The binder covered a surface of a bacterial response regulator formed by one helix and the loops beside it. The helix presented hydrophobic side chains between a histidine and a pair of glutamates, while a neighbouring loop offered a valine and exposed backbone. All structures and binding outcomes described here were computed by structure prediction, not measured.

Target sequence: MADKKILVVDDEVHIRMLYQEELETEGYTVALSDGREPILDVIDREKPLAVVLDIKLGTDLSGLDLLQQIRTREKTLPVILSTAYDSFQHDLKSIAADFYVVKSVDLSELKTKVALAVERAKAFVA

Starting sequence of the 64-residue minibinder: MSPYFRANRPVAEELTREAQREFGRSAPRAELERAMVERAEREGYSMSEVMVLVSLFRNIMAAQ

The predicted pose of the binder on its target:
């Protein structure tokens, strides 16, 4: 698809809405999930080029658990882990992610990592 | 502007006005931003709410 669709998975409505607004301004199409729907079902429906995935989802499963589920089927789909704390960067489960962003008022890192993720997704076409 | 952002804009506007009253309308944007963030935190807004309010603050200031 010519549209650059990004899936944002975060249980906080404020974060979902903020990321949608900021990424749409950059020219992306944004799909949203609060983490309650099975992640592979959401990916099948939305067919995103990349996923921004919150580690703390307020459910029985963390974002690291969802990343593991994604990787059982989607070996190359770029995943950006998003978290309030940088301490998860060293968690061994996070090694399956392509990028890592700490949530902050400065959204430039998020926008940079999304652009790199889209570039990586295009590289897997070959 | 999304309906979500429109609903939250009045809070950001009030925080912006309060920062401008305290530091002056000609204060550096970064100083005003820091002041509004500190006030929002004192008023009990969560980090995710502050992130939204800062985005709105930047939009408000860009329109001036």
């Amino acid at each position: 698809m010519a549209d650059k669709k990004i899936l944002v998975v975060d249980d906080e409505v404020h974060i979902r809405m903020l990321y949608q607004e900021e990424l749409e301004t950059e020219g992306y199409t944004v799909a949203l999930s609060d983490g309650r729907e099975p992640i592979l079902d959401v990916i099948d429906r939305e067919k995103p080029l990349a996923v921004v995935l919150d580690i703390k989802l307020g459910t029985d499963l963390s974002g690291l658990d969802l990343l593991q589920q994604i990787r059982t089927r989607e070996k190359t789909l770029p995943v950006i882990l998003s978290t309030a704390y940088d301490s998860f960067q060293h968690d061994l489960k996070s090694i399956a992610a392509d990028f890592y962003v700490v949530k902050s008022v400065d959204l430039s890192e998020l926008k940079t990592k999304v652009a790199l993720a889209v570039e990586r997704a295009k590289a897997f076409v070959a | 502007m999304s309906p979500y952002f429109r609903a939250n804009r009045p809070v950001a506007e009030e925080l912006t006005r309060e920062a401008q009253r305290e530091f002056g309308r000609s204060a550096p944007r970064a100083e005003l931003e820091r002041a509004m963030v500190e006030r929002a935190e004192r008023e009990g807004y969560s980090m995710s709410e502050v992130m939204v309010l800062v985005s709105l603050f930047r939009n408000i200031m860009a329109a001036q």

From the binder's first helix, Tyr4 lay against target His14 and Met17, and Phe5 against target Met17, Leu18 and Glu21. Its third helix supplied most of the interface, from Met47 to Arg58, with Met51 reaching both the target helix and the loop from target Lys103 to Val105. Each variant was built on, and compared with, the best design up to that point, termed the parent sequence. All edits refer to the binder.

The variant p.Phe5Ser/p.Ser55Leu was a poorer predicted binder than the starting sequence. Phe5 had covered target Met17, Leu18 and Glu21, and Ser55 had hydrogen-bonded to target Glu22; the variant could not be placed reliably on the target. Serine offers little hydrophobic surface and the leucine side chain cannot form hydrogen bonds, so either edit may have been costly. Neither was kept.

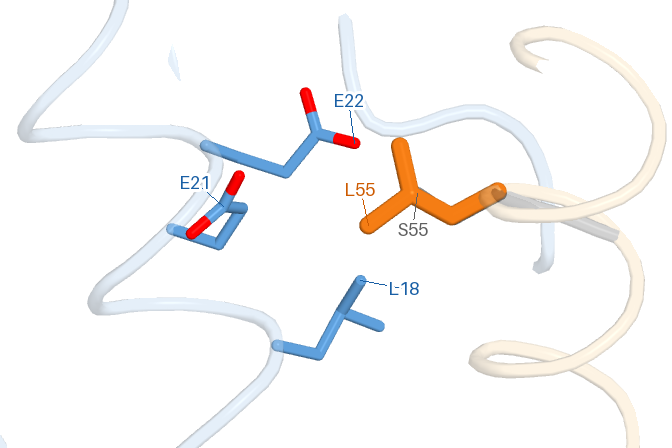
The p.Ser55Leu edit laid onto the parent pose near target Leu18, Glu21 and Glu22, with the old side chain in gray, the new in orange and target residues in blue. Each close-up shows one of several predicted models, with close polar atoms joined by dashes; the text follows the consensus of the predictions, so the two can differ.

With p.Arg58Lys, predicted affinity was essentially unchanged. Arg58 had donated a hydrogen bond to the backbone of target Val105, whereas the shorter lysine only grazed that residue. This suggested that the bond was dispensable when a long, positively charged side chain remained. The parent sequence retained arginine.

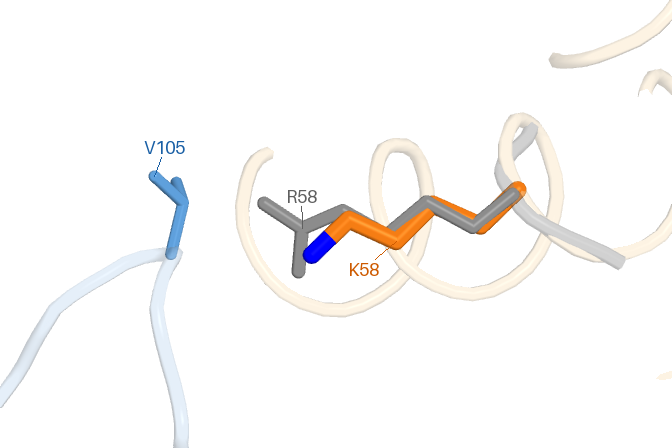
The p.Arg58Lys edit beside target Val105.

Predicted binding was stronger with p.Ser2Asn/p.Val54Ala. In the binder's N-terminal loop, Ser2 had scarcely reached target Glu21. Asn2 rested against target Met17, hydrogen-bonded to its backbone, and used its own backbone to bond to target Glu21. Binder Met1 also settled against that glutamate, although Phe5 lost contact with target Met17. Ala54 touched target Val105 as valine had. The new N-terminal bonds offered the likelier explanation, though the edits were not separated, and both entered the parent sequence.

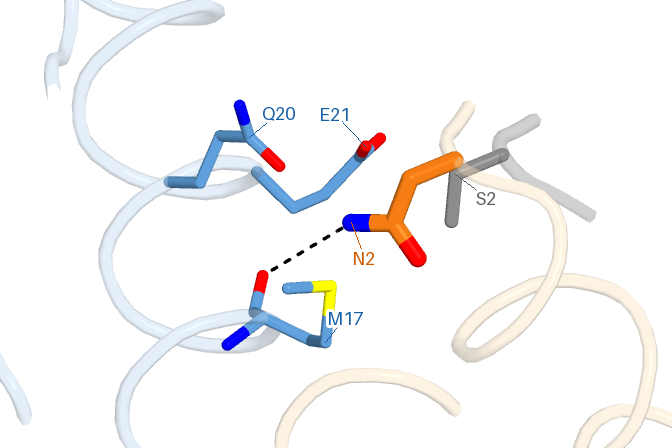
The p.Ser2Asn edit with target Met17, Gln20 and Glu21.

The pair p.Ala54Val/p.Ser55Lys left predicted binding about the same and was not adopted. Lys55 replaced the hydrogen bond to target Glu22 with a salt bridge and lay along target Leu18 and Glu21, while Val54 still met target Val105. Binder Phe5 regained target Met17, but the Met1 contact and both Asn2 hydrogen bonds disappeared from the binder's N-terminus. Gains and losses may have cancelled.

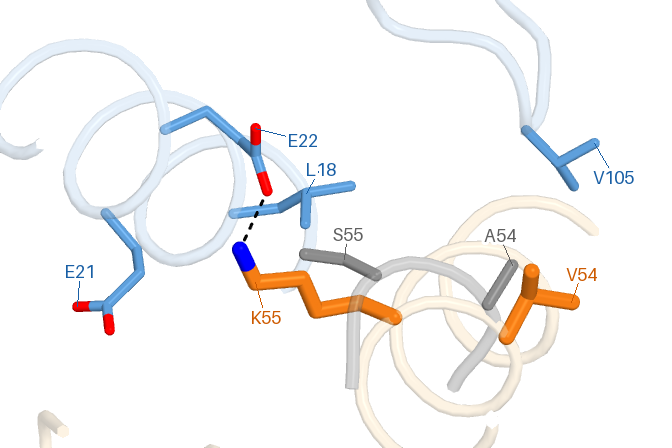
The p.Ala54Val/p.Ser55Lys edits with target Leu18, Glu21, Glu22 and Val105.

Predicted affinity fell sharply with p.Tyr4Arg/p.Arg58Glu. Tyr4 had hydrogen-bonded to target His14 and leaned on both it and target Met17, while Arg58 had bonded to the backbone of target Val105. No dependable complex emerged for the variant. A glutamate carboxylate cannot donate that bond and might be repelled by target Glu22, but losing the aromatic ring could have mattered as much.

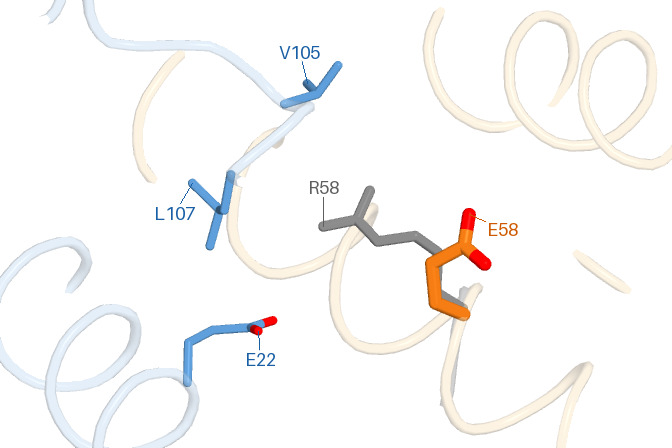
The p.Arg58Glu edit laid onto the parent pose near target Glu22, Val105 and Leu107.

The edits p.Met51Leu/p.Ala54Gly were predicted to impair binding severely. Met51 had nestled among target Ile15, Leu18, Lys103, Ser104 and Val105, with Ala54 also against that valine; the new contacts could not be assigned. Branched leucine may lack the reach of methionine, and glycine both removes a methyl group and tends to destabilise helices.

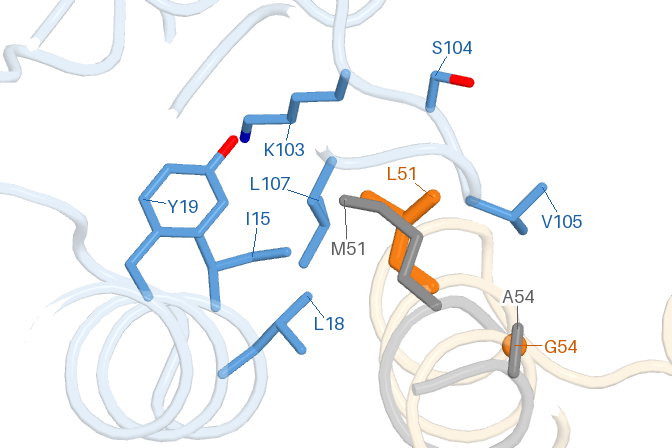
The p.Met51Leu/p.Ala54Gly edits among target Ile15, Leu18, Lys103 and Val105.

For p.Tyr4Leu/p.Arg58Leu, predicted affinity was lower. Leu4 preserved the packing against target His14 and Met17 but lacked the hydrogen bond to the histidine, and Leu58 made no lasting contact in place of the bond to target Val105. Binder Asn2 also lost its hydrogen bonds. Hydrophobic side chains apparently could not stand in for this set of polar interactions.

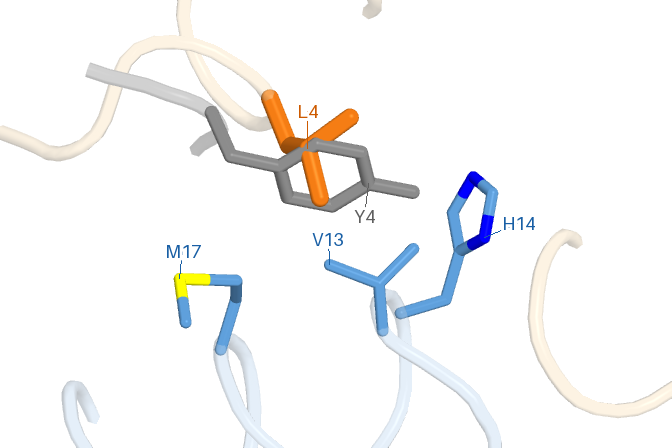
The p.Tyr4Leu edit with target Val13, His14 and Met17.

Introducing p.Val50Ile/p.Arg58Lys weakened predicted binding. Position 50 only brushed target Val105 with either side chain, and this time Lys58 maintained the hydrogen bond to that residue's backbone. The losses lay at target Glu21, which no longer held binder Met1 or the backbone of Asn2. Contacts at the edited positions did not explain the result.

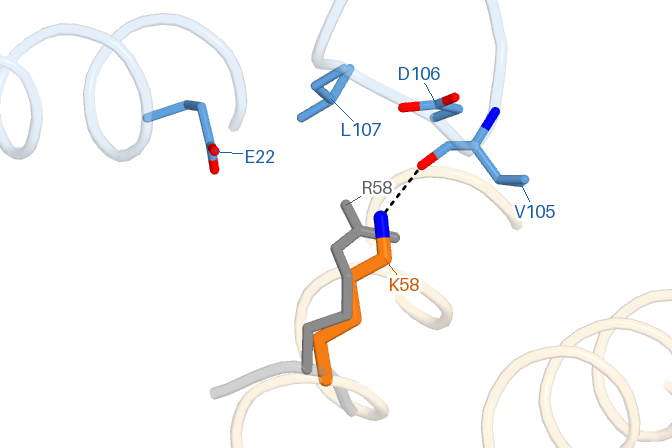
The p.Arg58Lys edit with target Glu22, Val105, Asp106 and Leu107.

A poorer predicted binder resulted from p.Met1His/p.Ser48Tyr. In the parent sequence, Met1 lay against target Glu21 and Ser48 against target Ile15, but the variant's position on the target was uncertain. Tyrosine may have been too bulky for a site occupied by serine, although the loss of methionine could also have contributed.

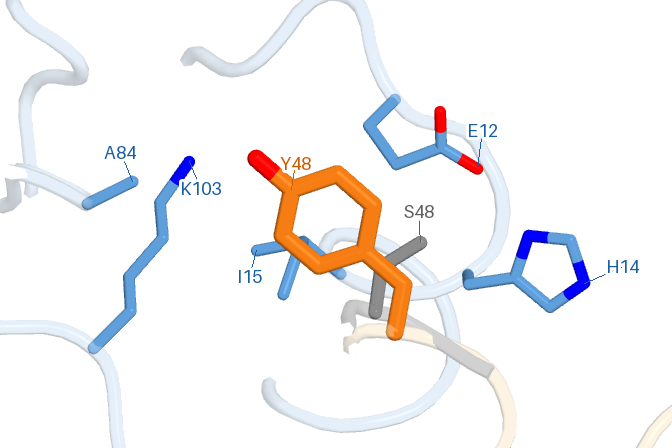
The p.Ser48Tyr edit with target Glu12, His14, Ile15, Ala84 and Lys103.

Predicted affinity fell with p.Met1Val/p.Ala54Ser. The model gave no trustworthy arrangement in which to follow the former contacts of Met1 with target Glu21 and Ala54 with target Val105. Valine has less reach than methionine, and serine would bring a hydroxyl to a hydrophobic contact; either was a plausible cause.

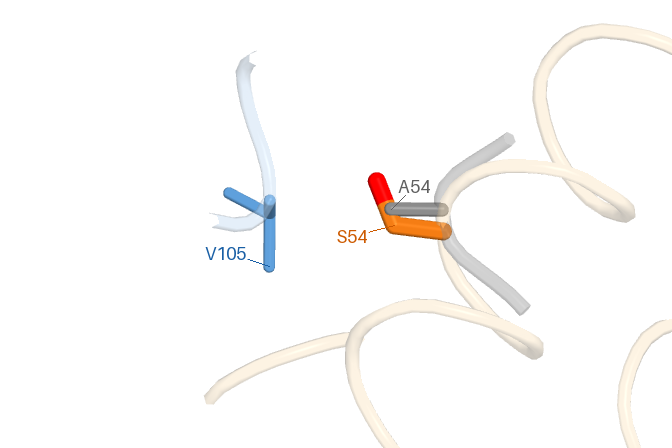
The p.Ala54Ser edit beside target Val105.

The single edit p.Met1Asp was predicted to impair binding. It exchanged the flexible, neutral side chain that had rested on target Glu21 for a short acidic one. Repulsion between the carboxylates was a reasonable inference, although the complex was too uncertain to show it.

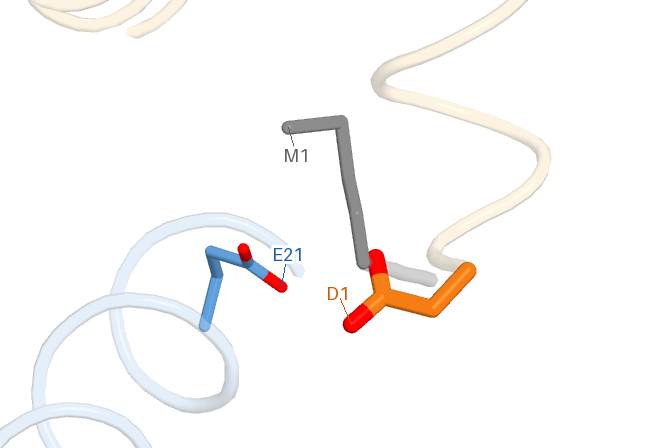
The p.Met1Asp edit beside target Glu21.

With p.Val50Ala/p.Ser55Glu, predicted binding was much weaker. Val50 had been only marginally in touch with target Val105, whereas Ser55 had hydrogen-bonded to target Glu22, and the variant found no well-defined placement. Glutamate at position 55 would face target Glu21 and Glu22, so charge repulsion seemed likely, consistent with the earlier tolerance of lysine. An effect of Ala50 could not be excluded.

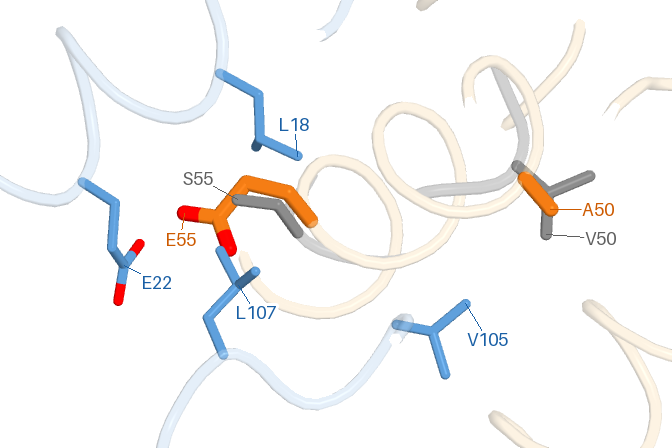
The p.Val50Ala/p.Ser55Glu edits with target Leu18, Glu22, Val105 and Leu107.

On its own, p.Met51Thr made predicted affinity far lower. Methionine had bridged target Ile15 and Leu18 on one side and the target loop around Val105 on the other. No reliable contacts were obtained for threonine, which is short, polar and branched close to the backbone, and probably could not fill that space.

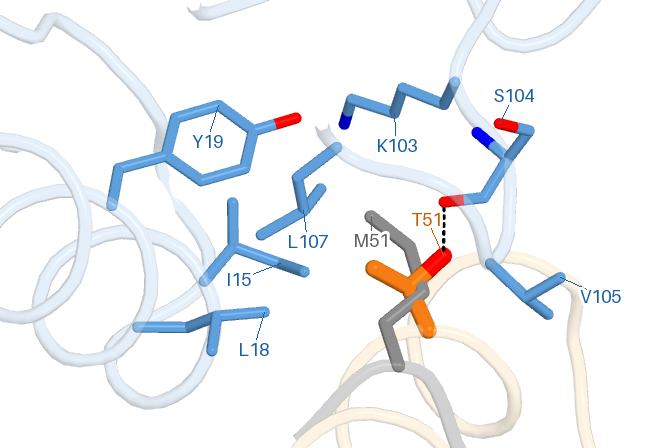
The p.Met51Thr edit among target Ile15, Leu18, Lys103 and Val105.

Predicted affinity rose with p.Glu33Gln/p.Glu49His. Glu49 had simply lain against target His14, and His49 added a hydrogen bond while keeping that contact. Position 33, in the binder's second helix, stayed at the fringe of target Val105. The new bond may have helped, as may the removal of two negative charges from a binder facing several glutamates. Neither edit could be credited alone, and both were carried into the parent sequence.

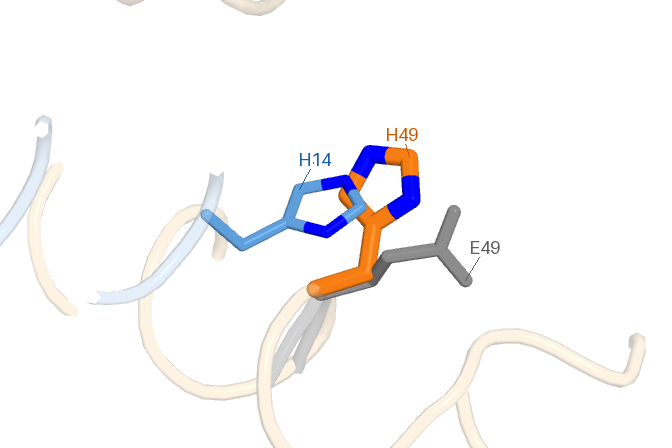
The p.Glu49His edit beside target His14.

The edit p.Phe5Met produced a far better predicted binder, which became the parent sequence. Met5 contacted target Leu18 and Glu21 just as Phe5 had, so the identity of its partners did not account for the gain. A flexible hydrophobic chain may have fitted the target helix more closely than a rigid ring.

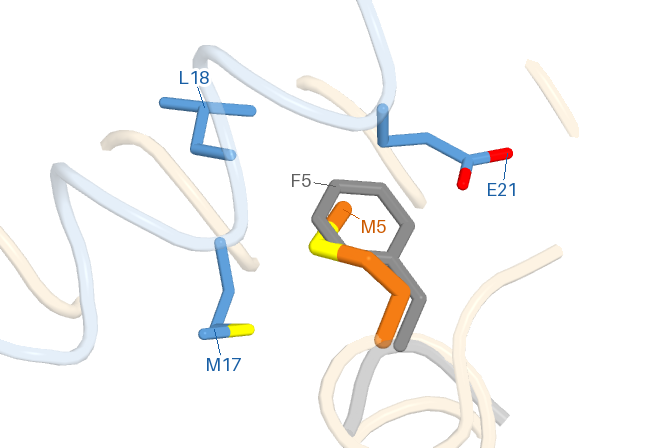
The p.Phe5Met edit with target Met17, Leu18 and Glu21.

Against this parent sequence, p.Ser46Gln/p.Arg58Ala gave weaker predicted binding. Loop position 46 merely traded a glancing contact with target His14 for one with target Glu12. Ala58 lost the hydrogen bond to the backbone of target Val105 and made no persistent contact. Removal of the long, basic side chain seemed the likelier cause, though it was not tested separately.

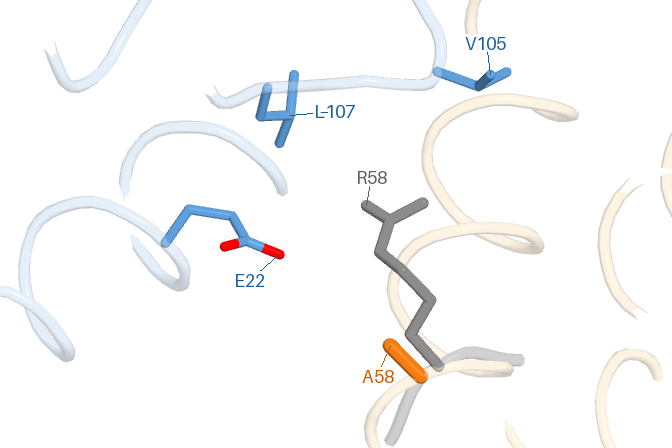
The p.Arg58Ala edit with target Glu22, Val105 and Leu107.

Predicted affinity fell steeply with p.Met51Val. The contacts of Met51 with target Ile15, Leu18 and Lys103 to Val105 gave way to an unresolved binding mode. Because hydrophobic valine fared much as the similarly shaped threonine had, length and shape appeared to matter here beyond hydrophobicity alone.

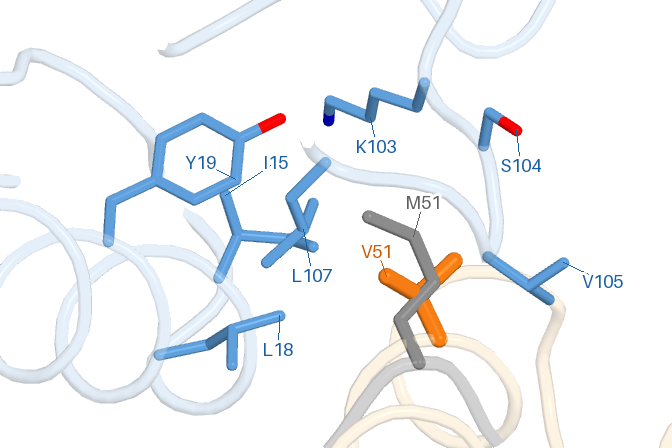
The p.Met51Val edit among target Ile15, Leu18, Lys103 and Val105.

The best design overall carried p.Ser2Asn/p.Phe5Met/p.Glu33Gln/p.Glu49His/p.Val54Ala. Its predicted binding was far stronger than that of the starting sequence, and its interface was modelled with confidence.

Final sequence: MNPYMRANRPVAEELTREAQREFGRSAPRAELQRAMVERAEREGYSMSHVMVLASLFRNIMAAQ

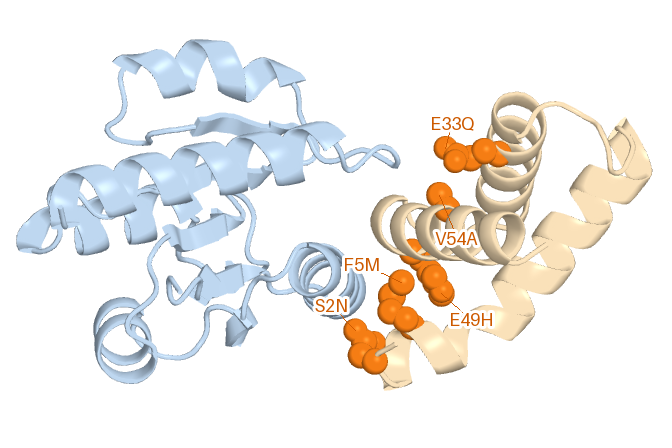
The whole final complex, with the target in pale blue, the binder in pale orange and side chains that differ from the start as orange spheres.

Taken together, the predictions favoured a binder with long, flexible hydrophobic side chains at the centre of the site and hydrogen-bonding groups around them. The clearest evidence, from single edits, supported methionine at position 51, spanning target Ile15, Leu18 and the Val105 loop, and at position 5, against target Leu18 and Glu21. Paired edits gave more tentative support to Asn2 at target Met17 and Glu21, and to Tyr4 and His49 around target His14. The preferred design also had Met1 on target Glu21, a small serine at position 48, alanine at 54, a hydrogen-bond donor at 55 for target Glu22, and a long, basic residue at 58 near the backbone of target Val105.

The predictions disfavoured short, branched residues at position 51 and an acidic residue at position 1. With the caution owed to paired edits, they also argued against glutamate at 55 or 58, near the acidic end of the target helix, bulk at 48, glycine or serine at 54, and aliphatic replacements for the hydrogen-bonding side chains at 4, 55 and 58.